Engineer: The target is an XRE family transcriptional regulator from Bacillota, possibly a single domain of it: MSELLGRRLRALRRLKRLTQHDLASEVGISVSMLSTIERGSKYPRVDLIKKFARVLDVPLEDLFVLPENNVAKHS

The starting nanobody, numbered sequentially along its chain, is: EVKLVESGGGLVQPGGSLRLSCAASGFTISGYYMGWYRQTPGKQRDLVADILTPEYINYGDSVKGRFTISRDNTKNTVYLQMNSLKPEDTAVYYCAATDLTRSGKDYWGQGTQVTVSS

Predicted structure:
Amino acid sequence: MSELLGRRLRALRRLKRLTQHDLASEVGISVSMLSTIERGSKYPRVDLIKKFARVLDVPLEDLFVLPENNVAKHS
Amino acid sequence: EVKLVESGGGLVQPGGSLRLSCAASGFTISGYYMGWYRQTPGKQRDLVADILTPEYINYGDSVKGRFTISRDNTKNTVYLQMNSLKPEDTAVYYCAATDLTRSGKDYWGQGTQVTVSS
Repeated sequence: MSELLGRRLRALRRLKRLTQHDLASEVGISVSMLSTIERGSKYPRVDLIKKFARVLDVPLEDLFVLPENNVAKHS
Repeated sequence: EVKLVESGGGLVQPGGSLRLSCAASGFTISGYYMGWYRQTPGKQRDLVADILTPEYINYGDSVKGRFTISRDNTKNTVYLQMNSLKPEDTAVYYCAATDLTRSGKDYWGQGTQVTVSS
């Protein structure tokens, strides 16, 4: 579950040309913690998710991969 | 107008169960990060549980395994099933909705009291 959020965070961070150090510093966590979150080993609480969205300058929905594909419901 | 109305609180003995409901009006809950928070006197509101989809559910450490958050799309309602209640679960419980826009605006209900006492 948290793997989707972690990969999305990494993609958006790289798109915005931020290092892990940059993003971790801006949201107030260690680089090690950010690395753990990006790998999907830890799910951040909603308060931290909001900080990510603010620093990355995106709506909260951009951090979530929402399955809306009707093809995925069948063959 | 966005409105959240909590219900289901009350007095219960330790080990008992309660089911809280949060009825939403003015929006569909599918577009919102829905959550339950609780506040004890003299403390900040603490996360109890939140849900966006089944893939995005989080629980506070002290309630994991005892509480379950869920939603009913046909009733536009979010639930908190609270089992194995303890005196330390005594608090005012608030329903919250966070929109998915850039602002991440929070909307809050008025709260419902849960008291766990023998």

Analyst: All structures and binding effects here are computed, and would need experiments to confirm them.

Engineer: The binder's Glu55, in CDR2, rests against target Met1. Should I prioritize E55W when choosing which binders to make?

Analyst: Yes, predicted binding rises, and this design becomes the baseline. Trp55 only grazes target Met1 and Leu4, while binder Arg102 loses its packing against target Asp57. A ring may suit the nonpolar neighbours better than an acid, but the contacts hardly explain the gain.

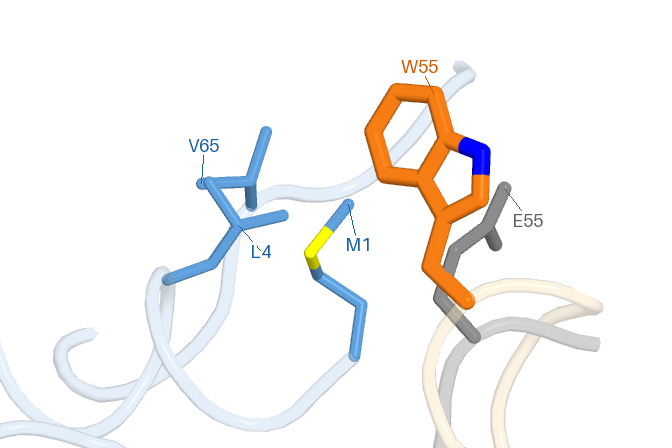
E55W, with the old side chain gray, the new one orange, and target Met1, Leu4 and Val65 blue. Only one of the repeated predictions is pictured each time, with dashes for its possible hydrogen bonds; the text counts only contacts that most of the models share.

Engineer: In CDR3, Leu100 lies against target Leu60 and Glu61, with backbone-to-backbone hydrogen bonding. Would L100F give a stronger or weaker binder?

Analyst: Much weaker, as predicted. No reliable bound arrangement emerges; the rigid ring may disturb the backbone pairing.

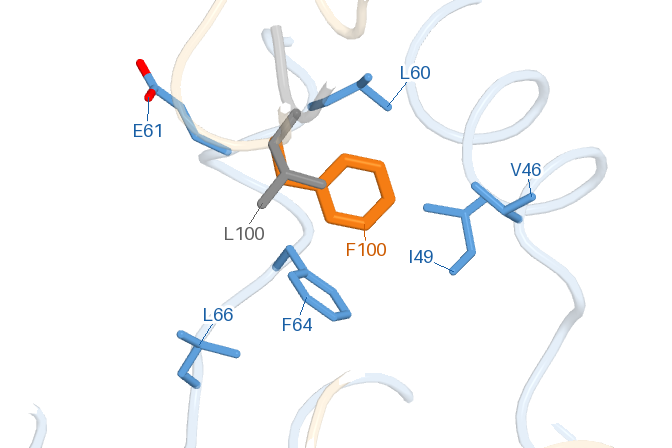
L100F with target Leu60, Glu61 and Phe64.

Engineer: The binder's Tyr56 contacts target Leu4, Tyr43 and Phe64, and hydrogen-bonds to the Val65 backbone. Should Y56K go into the maturation round?

Analyst: No, it is predicted to undermine binding severely, leaving the complex uncertain. Lysine probably brings charge into a patch better suited to a ring.

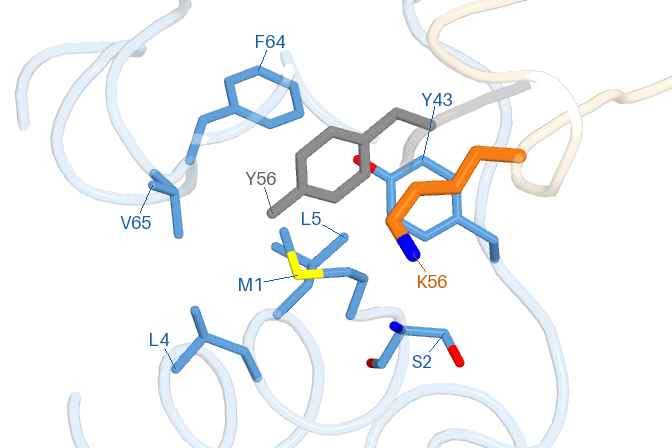
Y56K with target Leu4, Tyr43, Phe64 and Val65.

Engineer: In CDR1, Tyr33 hydrogen-bonds to target Tyr43 and touches Val46 and Phe64. Would dropping Y33H from the panel mean missing a better binder?

Analyst: No, drop it; computed binding declines sharply, with no dependable placement. Histidine may be too short to keep both the bond and the packing.

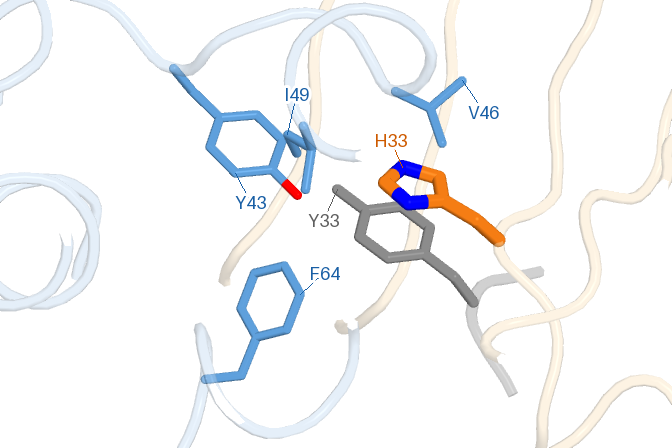
Y33H with target Tyr43, Val46 and Phe64.

Engineer: Y56V replaces the binder's ring beside target Leu4, Tyr43 and Phe64. Does it hurt or help?

Analyst: It hurts predicted binding badly, and the new contacts are unclear. Nonpolar character alone seems insufficient: valine lacks tyrosine's reach and hydroxyl.

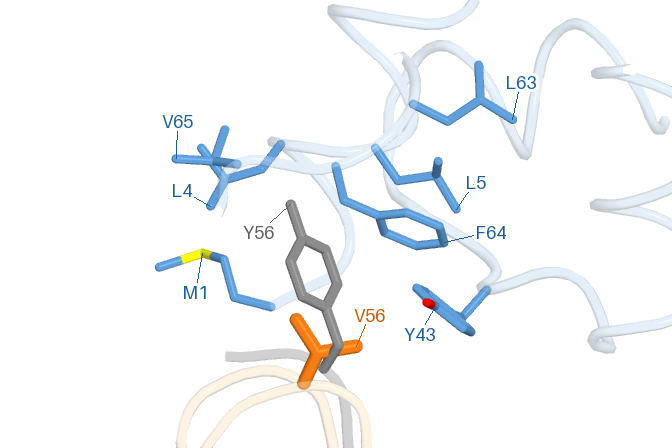
Y56V laid onto the baseline's pose, with target Leu4, Tyr43 and Phe64.

Engineer: Is Y33W, replacing the binder's tyrosine bonded to target Tyr43, favourable or unfavourable?

Analyst: Strongly unfavourable in the prediction, which settles on no clear complex. Tryptophan is aromatic too, so tyrosine's particular shape or hydroxyl probably matters.

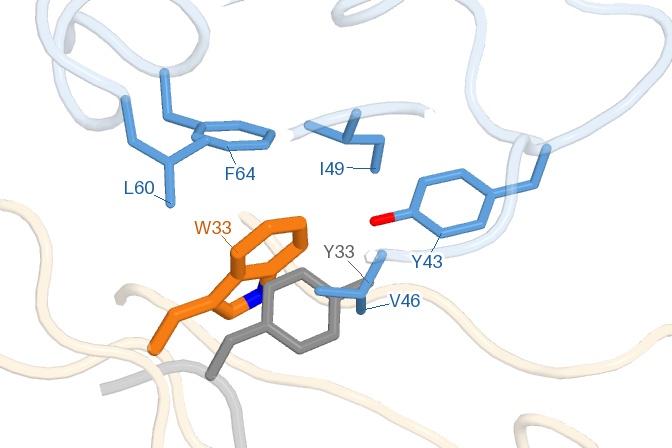
Y33W with target Tyr43, Val46, Ile49 and Phe64.

Engineer: Asp99 in CDR3 only brushes target Leu60. Should I prioritize D99E?

Analyst: No particular reason; predicted binding is about unchanged, so the baseline keeps aspartate. Glutamate makes the same faint contact, and its extra length apparently gains nothing.

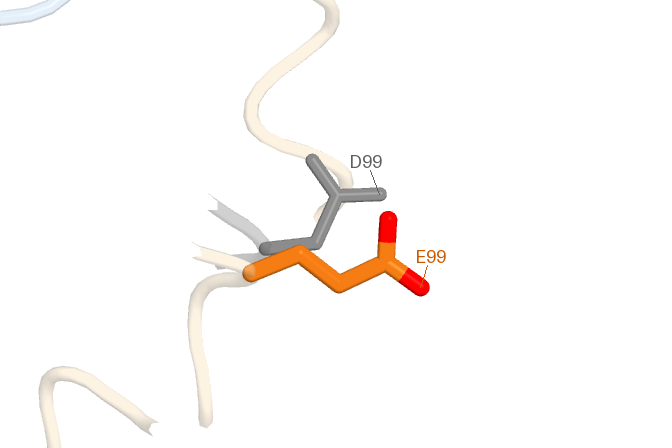
D99E, with no target residue close enough to be drawn.

Engineer: Thr53 in CDR2 sits against target Pro67. Would you call T53I stronger or weaker?

Analyst: Far weaker in predicted binding, without a trustworthy docked position. Extra bulk or the lost hydroxyl might disturb the loop.

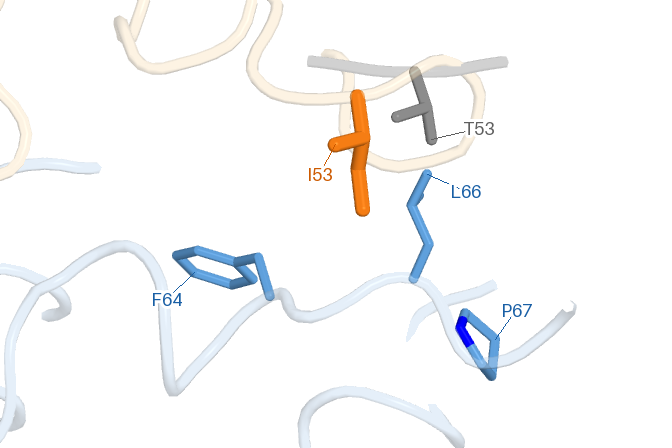
T53I with target Phe64, Leu66 and Pro67.

Engineer: The binder's Asn58 leans on target Tyr43. Does N58G belong in the maturation round?

Analyst: No, it is expected to weaken binding. Glycine keeps no consistent target contact, suggesting that a side chain is useful here.

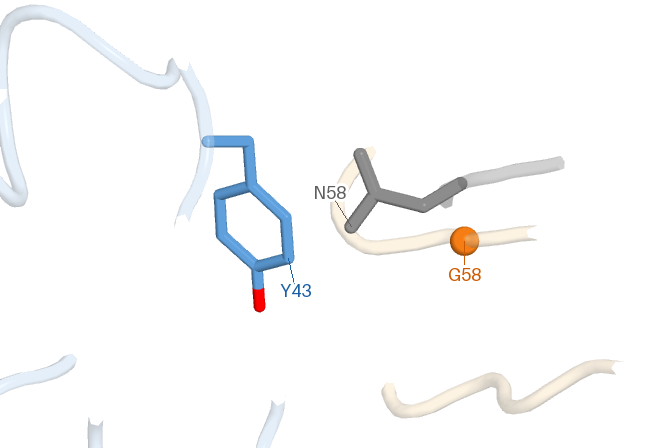
N58G with target Tyr43.

Engineer: Y56A changes the binder's tyrosine that meets target Leu4, Tyr43, Phe64 and Val65. Would I miss a better binder by dropping it?

Analyst: No, modelled binding falls steeply, and the binder's placement is uncertain. Alanine presumably leaves the ring's space empty.

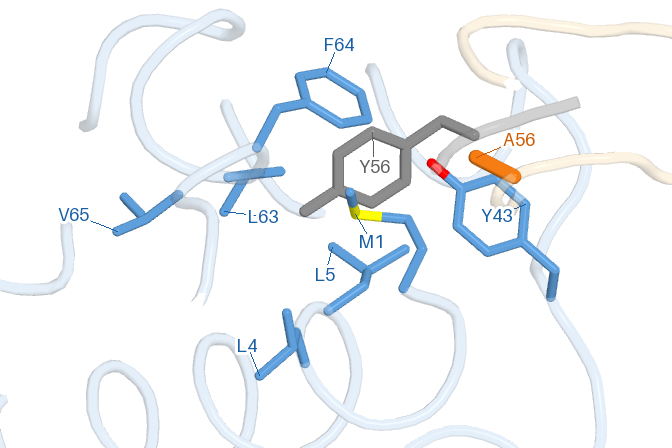
Y56A with target Leu4, Tyr43, Phe64 and Val65.

Engineer: The baseline's Trp55 lightly contacts target Met1 and Leu4. Say whether W55D hurts or helps.

Analyst: It hurts greatly in the prediction, with no convincing complex. Both acids rank below tryptophan here, suggesting a preference for nonpolar surface, though such light contacts don't explain so large a loss.

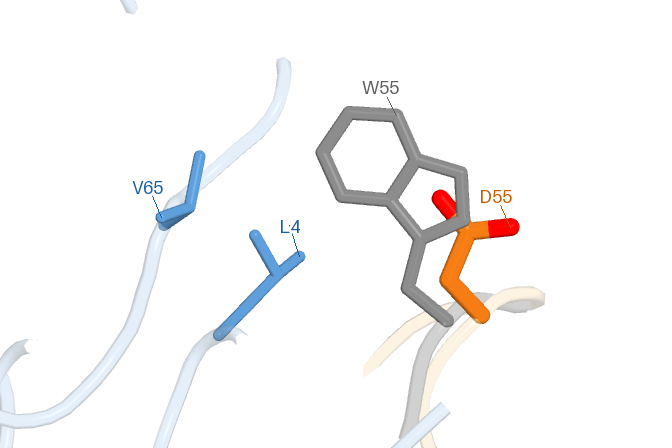
W55D laid onto the baseline's pose, with target Leu4 and Val65.

Engineer: Gly104 in CDR3 hydrogen-bonds through its backbone to target Lys50. Is G104Q favourable or unfavourable?

Analyst: Favourable for predicted binding, so it joins E55W in the baseline. Gln104 lies along target Lys50 and Arg54, hydrogen-bonding to the Lys50 backbone and to Arg54. Binder Tyr56 also gains contact with target Leu5. Glutamine's length and amide probably suit this polar helix face.

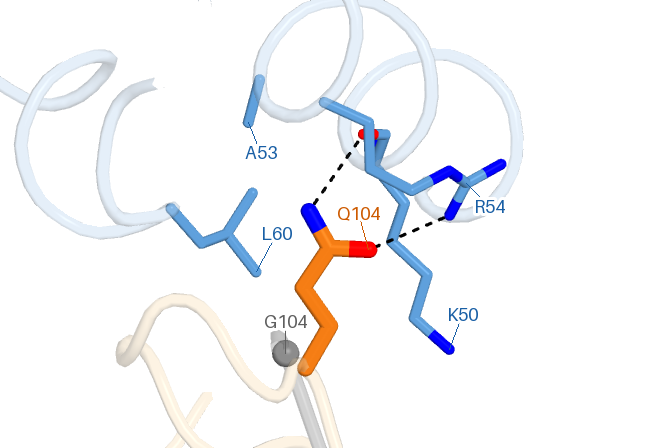
G104Q with target Lys50, Ala53 and Arg54.

Engineer: Should I prioritize L100N, at the binder's leucine paired with target Leu60 and Glu61?

Analyst: No, predicted binding falls far below the new baseline, and the interface is unresolved. Asparagine is similar in size but polar, so leucine's nonpolar packing likely matters.

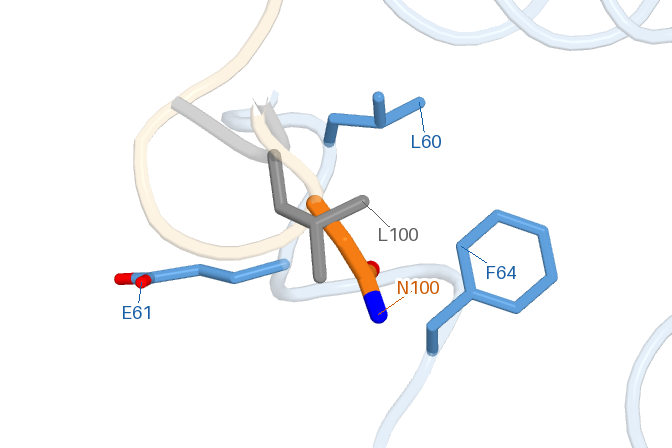
L100N with target Leu60, Glu61 and Phe64.

Engineer: The binder's Thr101 just skims target Pro59 and Leu60. Would T101L be stronger or weaker?

Analyst: Much weaker, as computed, with no reliable binding geometry. Those slight contacts don't explain it; threonine may support the shape of CDR3.

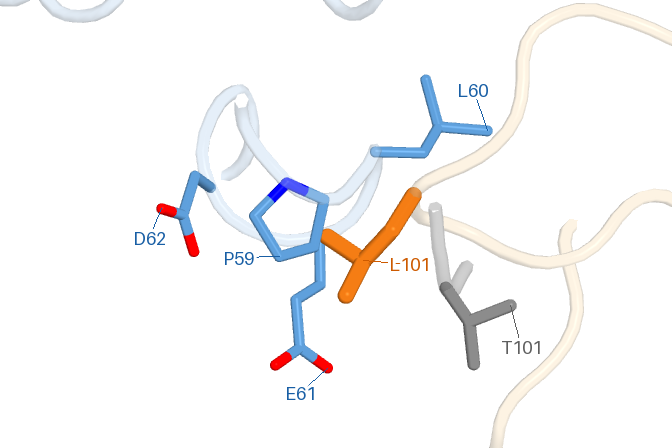
T101L laid onto the baseline's pose, with target Pro59, Leu60 and Glu61.

Engineer: Binder Asn58 still touches target Tyr43. Should N58G go into maturation on the baseline carrying Gln104?

Analyst: No, here it is predicted to undermine binding heavily. Glycine again holds no lasting contact, though that doesn't explain why the penalty is larger.

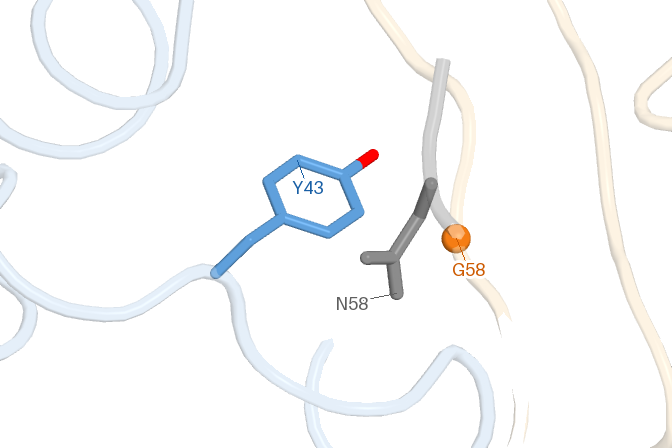
N58G with target Tyr43.

Engineer: Y33A replaces the binder's ring against target Tyr43, Val46 and Phe64. Would dropping it cost me a better binder?

Analyst: No, expected binding declines drastically, and new contacts can't be assigned with confidence. Alanine probably forfeits both the packing and the hydrogen bond.

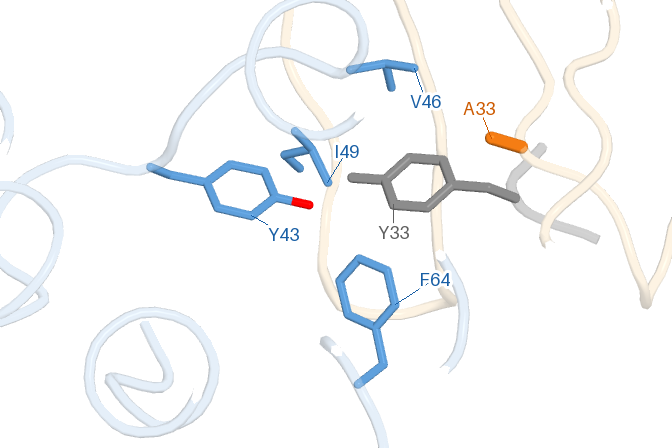
Y33A with target Tyr43, Val46 and Phe64.

Engineer: Does L100R, where the binder's leucine meets target Leu60 and Glu61, hurt or help?

Analyst: It hurts modelled binding severely, leaving no well-defined complex. Despite the target's nearby Glu61, a long, positive side chain seems unable to replace leucine's fit.

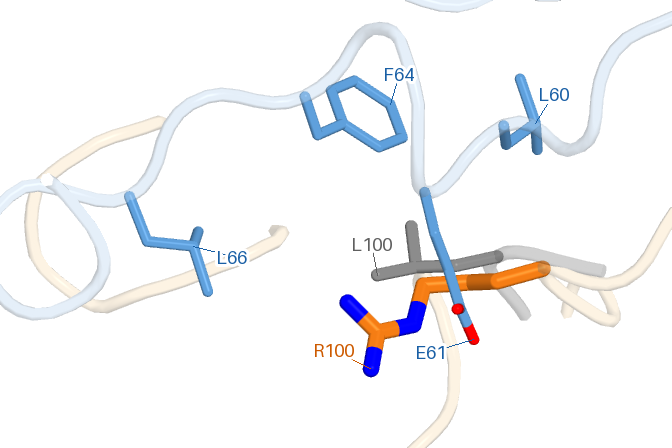
L100R with target Leu60, Glu61, Phe64 and Leu66.

Engineer: Is N58L, replacing the binder's asparagine against target Tyr43, favourable or unfavourable?

Analyst: Favourable in the prediction, and it enters the baseline. Leu58 keeps the contact with target Tyr43 and also reaches Arg45. Its nonpolar branches probably suit the aromatic ring and arginine's hydrocarbon stem.

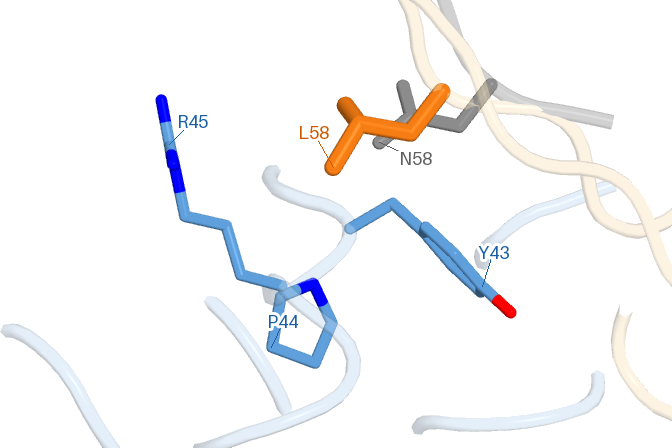
N58L with target Tyr43, Pro44 and Arg45.

Engineer: Which design is best overall?

Analyst: The one with the substitutions E55W, N58L and G104Q. It has a confidently modelled interface and is predicted to bind far better than the start: EVKLVESGGGLVQPGGSLRLSCAASGFTISGYYMGWYRQTPGKQRDLVADILTPWYILYGDSVKGRFTISRDNTKNTVYLQMNSLKPEDTAVYYCAATDLTRSQKDYWGQGTQVTVSS

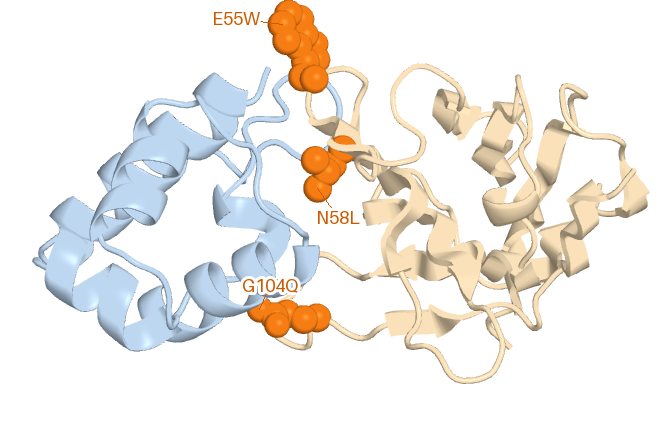
The final complex, with the target pale blue, the binder pale orange and the substituted side chains as orange spheres.

Engineer: What does this target want from a binder?

Analyst: The predictions favour tyrosines at binder positions 33 and 56, combining hydrogen bonds with packing around target Tyr43 and Phe64. They also favour leucine at binder position 100, where the backbone pairs with target Leu60 and Glu61.

Nonpolar side chains extend this core: binder Trp55 now rests on target Met1 and Leu4, Leu52 on Phe64 and Leu66, and Leu58 on Tyr43 and Arg45. Charged target residues find polar partners, with binder Gln104 engaging Lys50 and Arg54. Binder Asp46, Arg102 and Asp106 form modelled salt bridges with target Arg45, Asp57 and Lys50, respectively, though no substitution tests their value.

The predictions argue against replacing the binder's Tyr33, Tyr56 or Leu100, putting an acid at 55 or glycine at 58, or exchanging Thr53 or Thr101 for a larger nonpolar residue.